# Designing a minibinder for an ATP-grasp protein

Our starting design is a 65-residue helical minibinder set against an ATP-grasp domain-containing protein from Eisenbacteria bacterium.

Target: MPMPSSTIHLVKPNEEGSTFGLTIVHEWAALPAAFTEAARYGNEILIEAFIEGRELTVAVMGNRALPIVEIRPKSGFYDYEAKYTAGRSEYFCPADLPEPLAEQIRELGLKASQVLDCRGVTRVDFRLDARDRAWCLEVNTIPGMTPTSLVPMAAKAAGLSYEDVVQRMLDLAIEEARRRRLVVARP

Starting binder: MDDDIELARELERIERQMERLGISPRDANILDYLLEGWEDGDPEATRKVVKIIQRRLKRELEEAE

The predicted pose of the binder on its target:
Amino acid sequence: MPMPSSTIHLVKPNEEGSTFGLTIVHEWAALPAAFTEAARYGNEILIEAFIEGRELTVAVMGNRALPIVEIRPKSGFYDYEAKYTAGRSEYFCPADLPEPLAEQIRELGLKASQVLDCRGVTRVDFRLDARDRAWCLEVNTIPGMTPTSLVPMAAKAAGLSYEDVVQRMLDLAIEEARRRRLVVARP
Amino acid sequence: MDDDIELARELERIERQMERLGISPRDANILDYLLEGWEDGDPEATRKVVKIIQRRLKRELEEAE
Repeated sequence: MPMPSSTIHLVKPNEEGSTFGLTIVHEWAALPAAFTEAARYGNEILIEAFIEGRELTVAVMGNRALPIVEIRPKSGFYDYEAKYTAGRSEYFCPADLPEPLAEQIRELGLKASQVLDCRGVTRVDFRLDARDRAWCLEVNTIPGMTPTSLVPMAAKAAGLSYEDVVQRMLDLAIEEARRRRLVVARP
Repeated sequence: MDDDIELARELERIERQMERLGISPRDANILDYLLEGWEDGDPEATRKVVKIIQRRLKRELEEAE
């Protein structure tokens, strides 16, 4: 059964939060050596599929997908160590994508949120490979929400202030409470 | 400082108002987000948003009567 050419494996010690013992494996034949190297640093070995490509995120507020944010390493090339070093990324919103592709990715983000029955604010993380295929890597149902976080950044590109985002979160919570009939009626 | 105590009181008030409206903690991470904005973001903007939210929740509770 053929594997996509953009699929590689990240072999690392399960308990390490850094790049120690990390090996990027492009071919199955290299797995034993990668496993041996990771074992030098830990008792448990994590093997993850790794998809090369542009890192994109879609914030979804209720039923609205916001403009796409692209995250890039400041070095200009994807750098696996940049993921673990604060301040090593740049952000672009809206991501520089042809509109048909951007629309497709926003729709995928919206569908991912809907399938998981997410009713507030979520963040759906994608990797866009060299063939413009978007791979959903994560759905975060409690995204970071400081004024400089990704969701408010995307909202700003759509003309929404940080205050607007917070009020929308409250609107969504009130709507959900009414829908569940959890509001206690008082005479 | 005194501002931190005042924020804590305001967040507690918001929490009580949300509970009276039947808002689930999972559906309303607003308190966690406001505290994050206070500690790591823009405290002045956060204080402004807290007041707006308190006013909105009070209105919702009055309309639920």

Every residue numbered above 100 here is the target's. The binder's third helix lies along a target helix, with V49, I53 and L57 covering V166 and L170, while R56 and E60 form salt bridges with D171 and R178. From the second helix, Y33 reaches I142, M145 and M169, and the loop residue I23 rests on A173.

All structures and binding outcomes here are computed, and none is measured. Each step modifies the baseline, the best design so far.

## L21N+L57I

Does binding get worse or better with L21N+L57I? Much worse, the prediction says. In the baseline, L21 grazes A177 from the first helix and L57 sits against L170. The variant has no reliable pose, so neither the polar asparagine nor the branched isoleucine can be singled out.

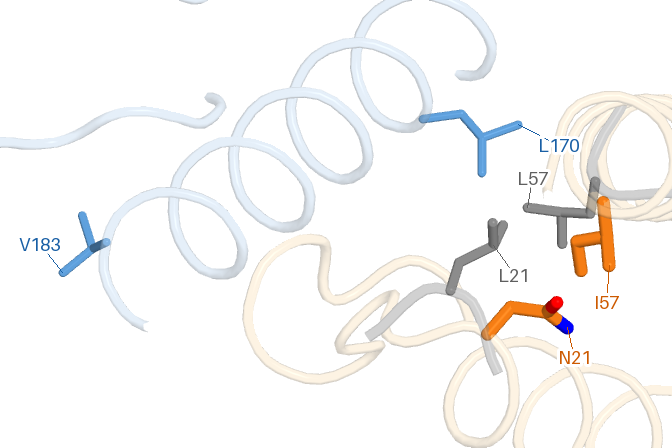
L21N+L57I with target L170 and V183; close-ups show old side chains in gray, new ones in orange and target residues in blue. In every panel, a dashed line is a polar contact in that particular model; only those that persist from model to model count as bonds in the text.

## N29Q

What does N29Q do to binding? It strengthens predicted binding and becomes the baseline. In the second helix, N29 only brushes I142, whereas Q29 also lightly touches T141 and M169. The longer amide plausibly reaches the target more easily. The backbone of G22 also gains a hydrogen bond to R180.

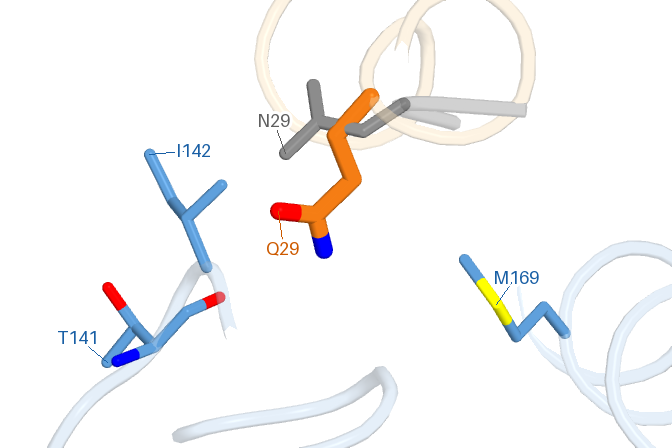
N29Q with target T141, I142 and M169.

## I23K+I52L+L57F

With I23K+I52L+L57F, would you call the binder stronger or weaker? Far weaker, as modelled. The baseline's I23 meets A173, I52 meets E163, and L57 skims L170. A charge beside A173 or a bulky ring beside L170 could be disruptive, but no dependable pose emerges to tell us.

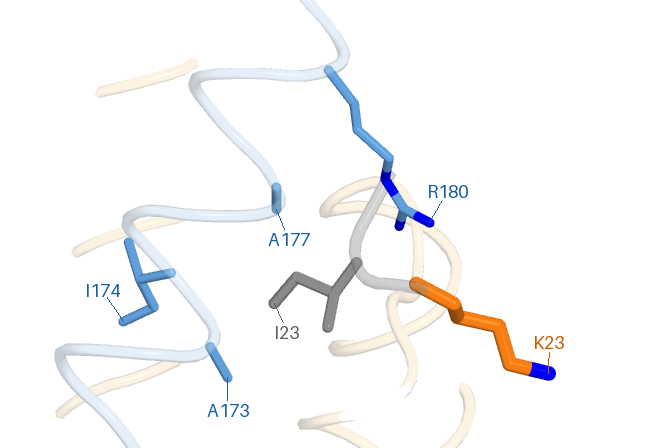
I23K with target A173, I174, A177 and R180.

## V49H+L57I+E60N

Is binding worse or better with V49H+L57I+E60N? Worse, by prediction, and the pose shifts. H49 keeps valine's partners, Y162, E163 and V166, but I57 loses its light touch on L170. N60 trades the R178 salt bridge for a hydrogen bond. Losing that charge pair may contribute.

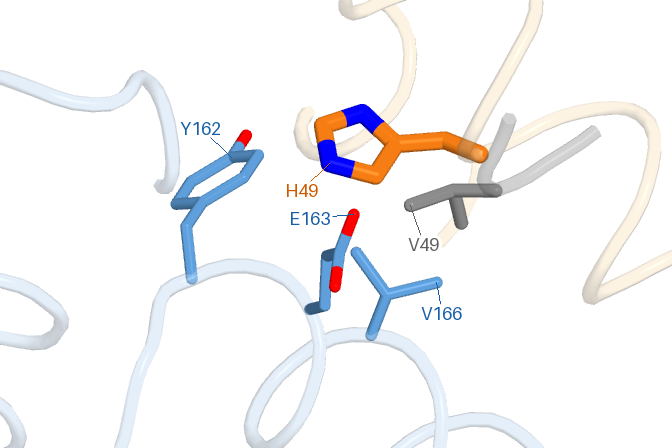
V49H with target Y162, E163 and V166.

## G22I+S24D+E60V

How does G22I+S24D+E60V affect binding? It sharply weakens predicted binding. In the loop, I22 meets R181 in place of glycine's hydrogen bond to R180, and D24 forms a salt bridge with R180. However, I23 leaves A173, and V60 keeps I174 but cannot pair with R178. The new salt bridge apparently does not cover the losses.

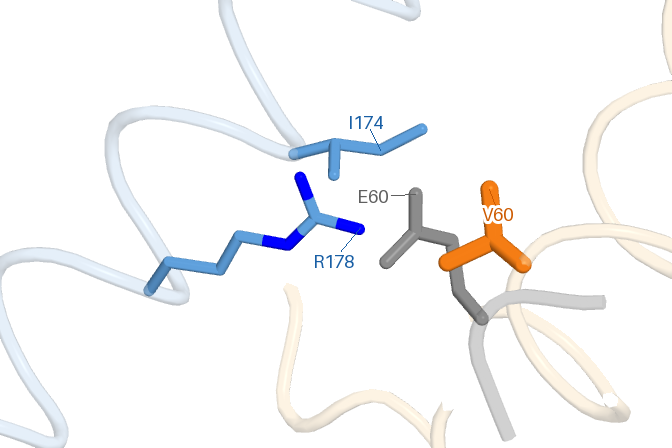
E60V with target I174 and R178.

## R26Y

Would R26Y make a stronger or weaker binder? Neither; the prediction is comparable, so the baseline stays. The loop's R26 hydrogen-bonds to the backbone of D117 but lies against the like-charged R119. Y26 has no steady contact, so losing a bond and a repulsion may cancel out.

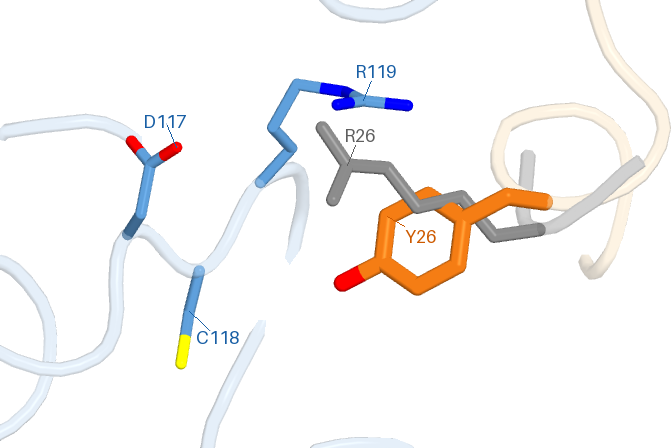
R26Y with target D117, C118 and R119.

## I53L

Does I53L make binding worse or better? Most likely neither, in the model, and it is not kept. Leucine covers V166 and L170 as isoleucine does, as suits two similarly sized hydrophobic side chains. Elsewhere, Y33 gains P152, Y162 and V165, while G22 loses R180 and I52 loses E163.

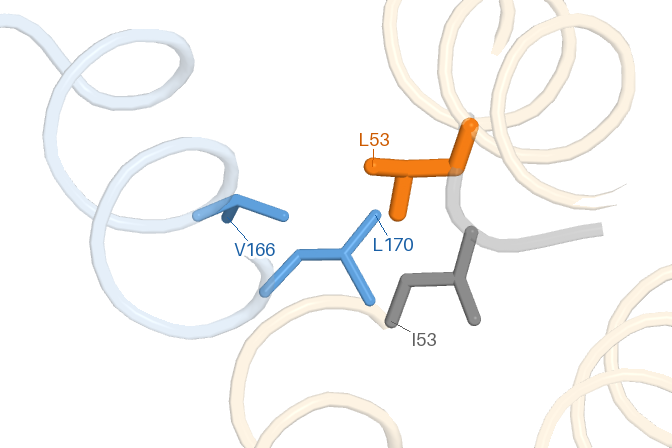
I53L with target V166 and L170.

## R26Y+Y33K

What does R26Y+Y33K do to binding? It weakens predicted binding. Y26 again gives up arginine's contacts, but that alone is neutral on this baseline, so suspicion falls on Y33K. Tyrosine lies against P143, M145 and M169. Lysine hydrogen-bonds to the backbones of I142 and P143 but loses M169, suggesting that this largely hydrophobic patch prefers a ring.

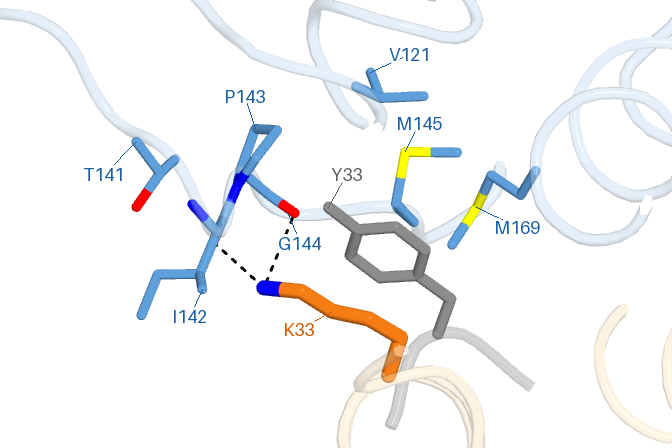
Y33K with target I142, P143, M145, M169 and their neighbors.

## L31F+K48I

Would you call L31F+K48I stronger or weaker? Stronger, as computed, and it becomes the baseline. Neither position, in the second and third helices respectively, steadily touches the target before or after, so direct contacts do not explain the gain. The pose shifts, bringing Q29 onto G120 and V121, and I23 onto A177, while E36 leaves T146.

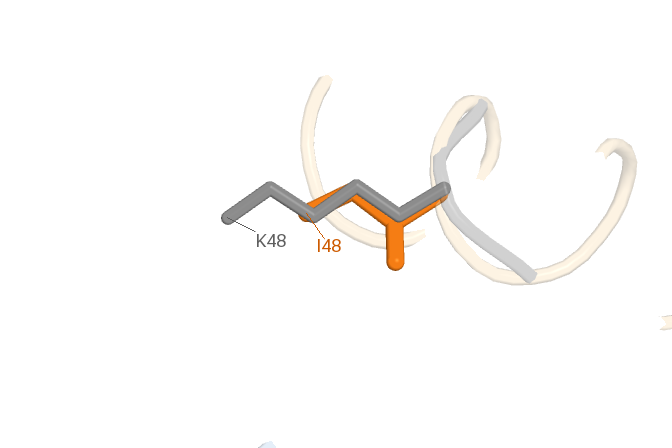
K48I, with the old binder laid onto the new pose and no target residue close enough to draw.

## Y33F+I53N+E60T

Does binding get worse or better with Y33F+I53N+E60T? Much worse, by prediction, with no trustworthy pose. Phenylalanine lacks the hydroxyl with which Y33 can bond to the P143 backbone, asparagine puts polarity where I53 covers L170, and threonine lacks E60's charge for R178. Any of these could matter.

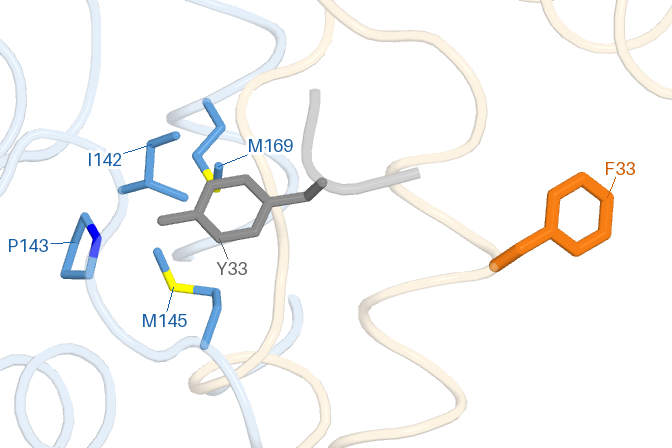
Y33F laid onto the earlier design's pose, with target I142, P143, M145 and M169.

## L11I+V49I+I52V

How does L11I+V49I+I52V affect binding? It strengthens predicted binding, and all three substitutions enter the baseline. Position 11, in the first helix, stays off the target. I49 keeps V166 but leaves Y162, while the smaller V52 trades E163 for L170. A45 and I48 now meet Y162, and I48 also reaches E163. The third helix may fit more snugly, though no single substitution can take the credit.

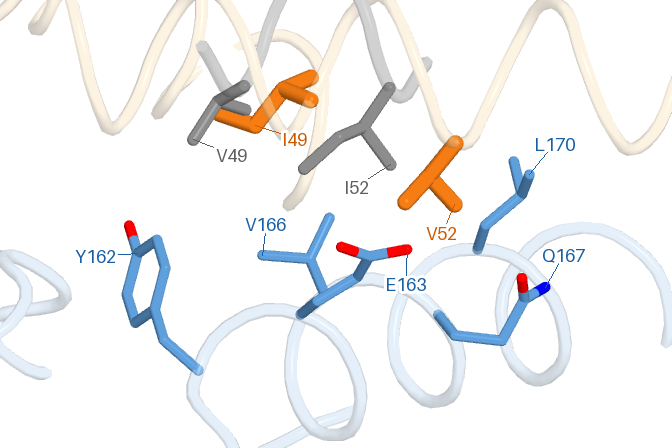
I52V+V49I with target Y162, E163, V166, Q167 and L170.

## I23L+R26Y+D27V

Would I23L+R26Y+D27V give a stronger or weaker binder? Far weaker, as modelled. Previously out of contact, position 26 now meets R180, and position 27 takes over A173 and I174, which position 23 abandons. The pose shifts, and Q29 loses its backbone hydrogen bonds to V121 and T141, plausibly a costly exchange.

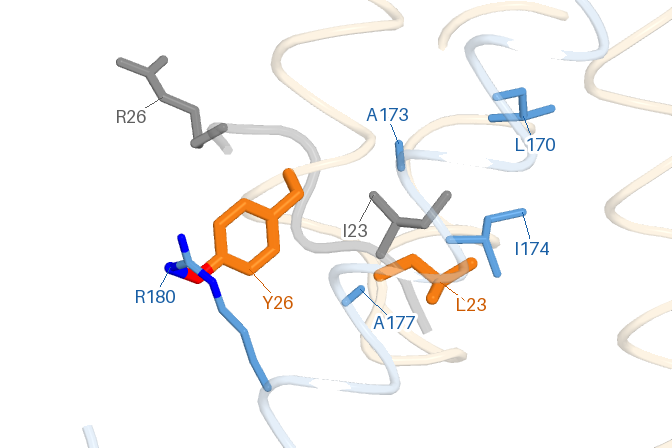
I23L+R26Y with target L170, A173, I174, A177 and R180.

## I53L+R59K

Is binding worse or better with I53L+R59K? Worse, the model suggests. L53 still covers L170, and position 59, in the third helix, has no steady contact either way. Yet I30 and V52 lose L170, and I48 loses V166. I53L is neutral on an earlier baseline, but the packing has since changed, so either substitution could be responsible.

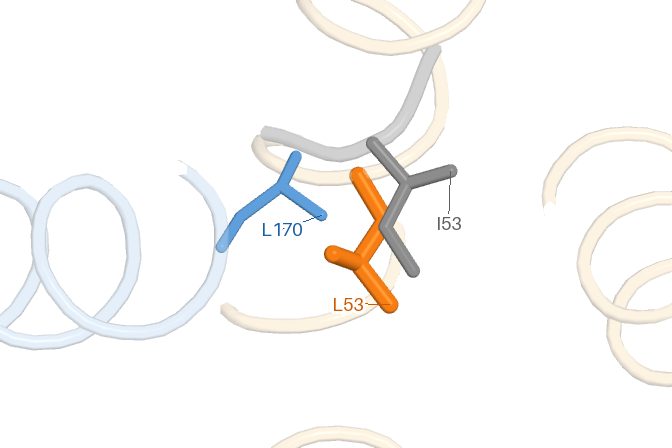
I53L with target L170.

## R26Y on the current baseline

What does R26Y do to binding now? It weakens predicted binding. Neither side chain steadily touches the target, so the cause seems indirect. Although I30 gains V166 and M169, A45, I48 and V52 lose Y162, V166 and L170 respectively. A substitution tolerated in one background can cost something in another.

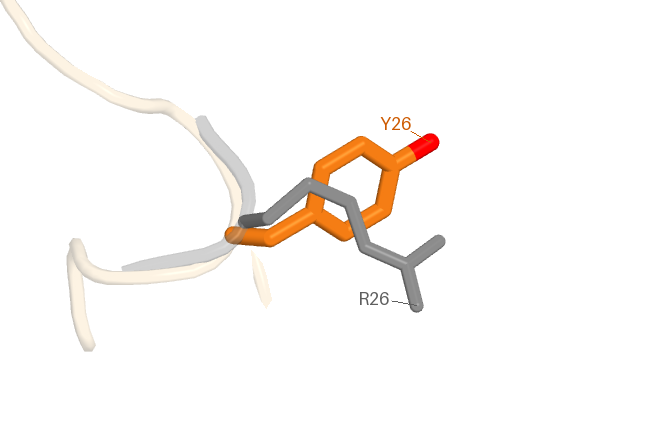
R26Y, with no target residue close enough to draw.

## D27V

Would you call D27V stronger or weaker? Far weaker, by prediction. D27 has no steady contact, whereas V27 settles on A173 and I174. The pose shifts, I23 loses both those partners, and Q29 loses its hydrogen bond to V121. As in the earlier variant containing D27V, valine seems to compete for a patch that I23 already serves.

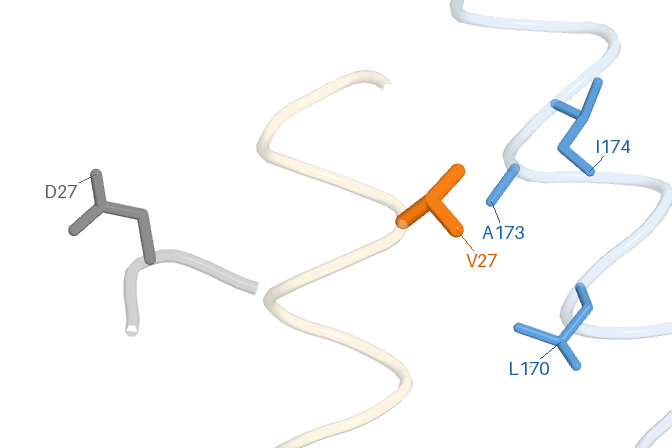
D27V, with the old binder laid onto the new pose, beside target L170, A173 and I174.

## What this target wants

The best design carries L11I+N29Q+L31F+V49I+I52V together with K48I. It is predicted to bind far better than the start, with a confidently modelled interface.

Final binder: MDDDIELAREIERIERQMERLGISPRDAQIFDYLLEGWEDGDPEATRIIVKVIQRRLKRELEEAE

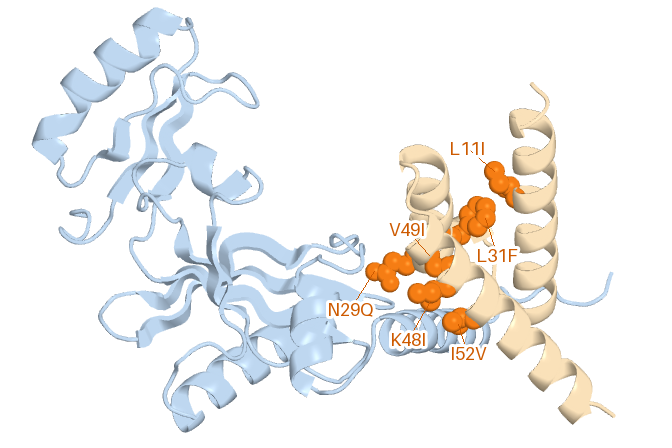
The final complex, with the target pale blue, the binder pale orange and side chains that differ from the start as orange spheres.

The predictions favor aliphatic side chains along the target helix: I48, I49, V52, I53 and I30 cover the strip formed by Y162, V166 and L170, while L21 and I23 cover the A173 and I174 patch. Complementary charges line the edge, with K51 and R55 pairing with E163, R56 with D171, and E60 with R178. At the target's loop, they favor tyrosine at 33, against I142, P143, M145 and M169, and glutamine at 29, bonding to the backbones of V121 and T141.

They disfavor valine at 27, lysine at 33 and, in the final background, tyrosine at 26. Variants replacing L57 or E60 also fare worse, though always alongside other substitutions. Above all, the predictions discourage new contacts that displace established ones.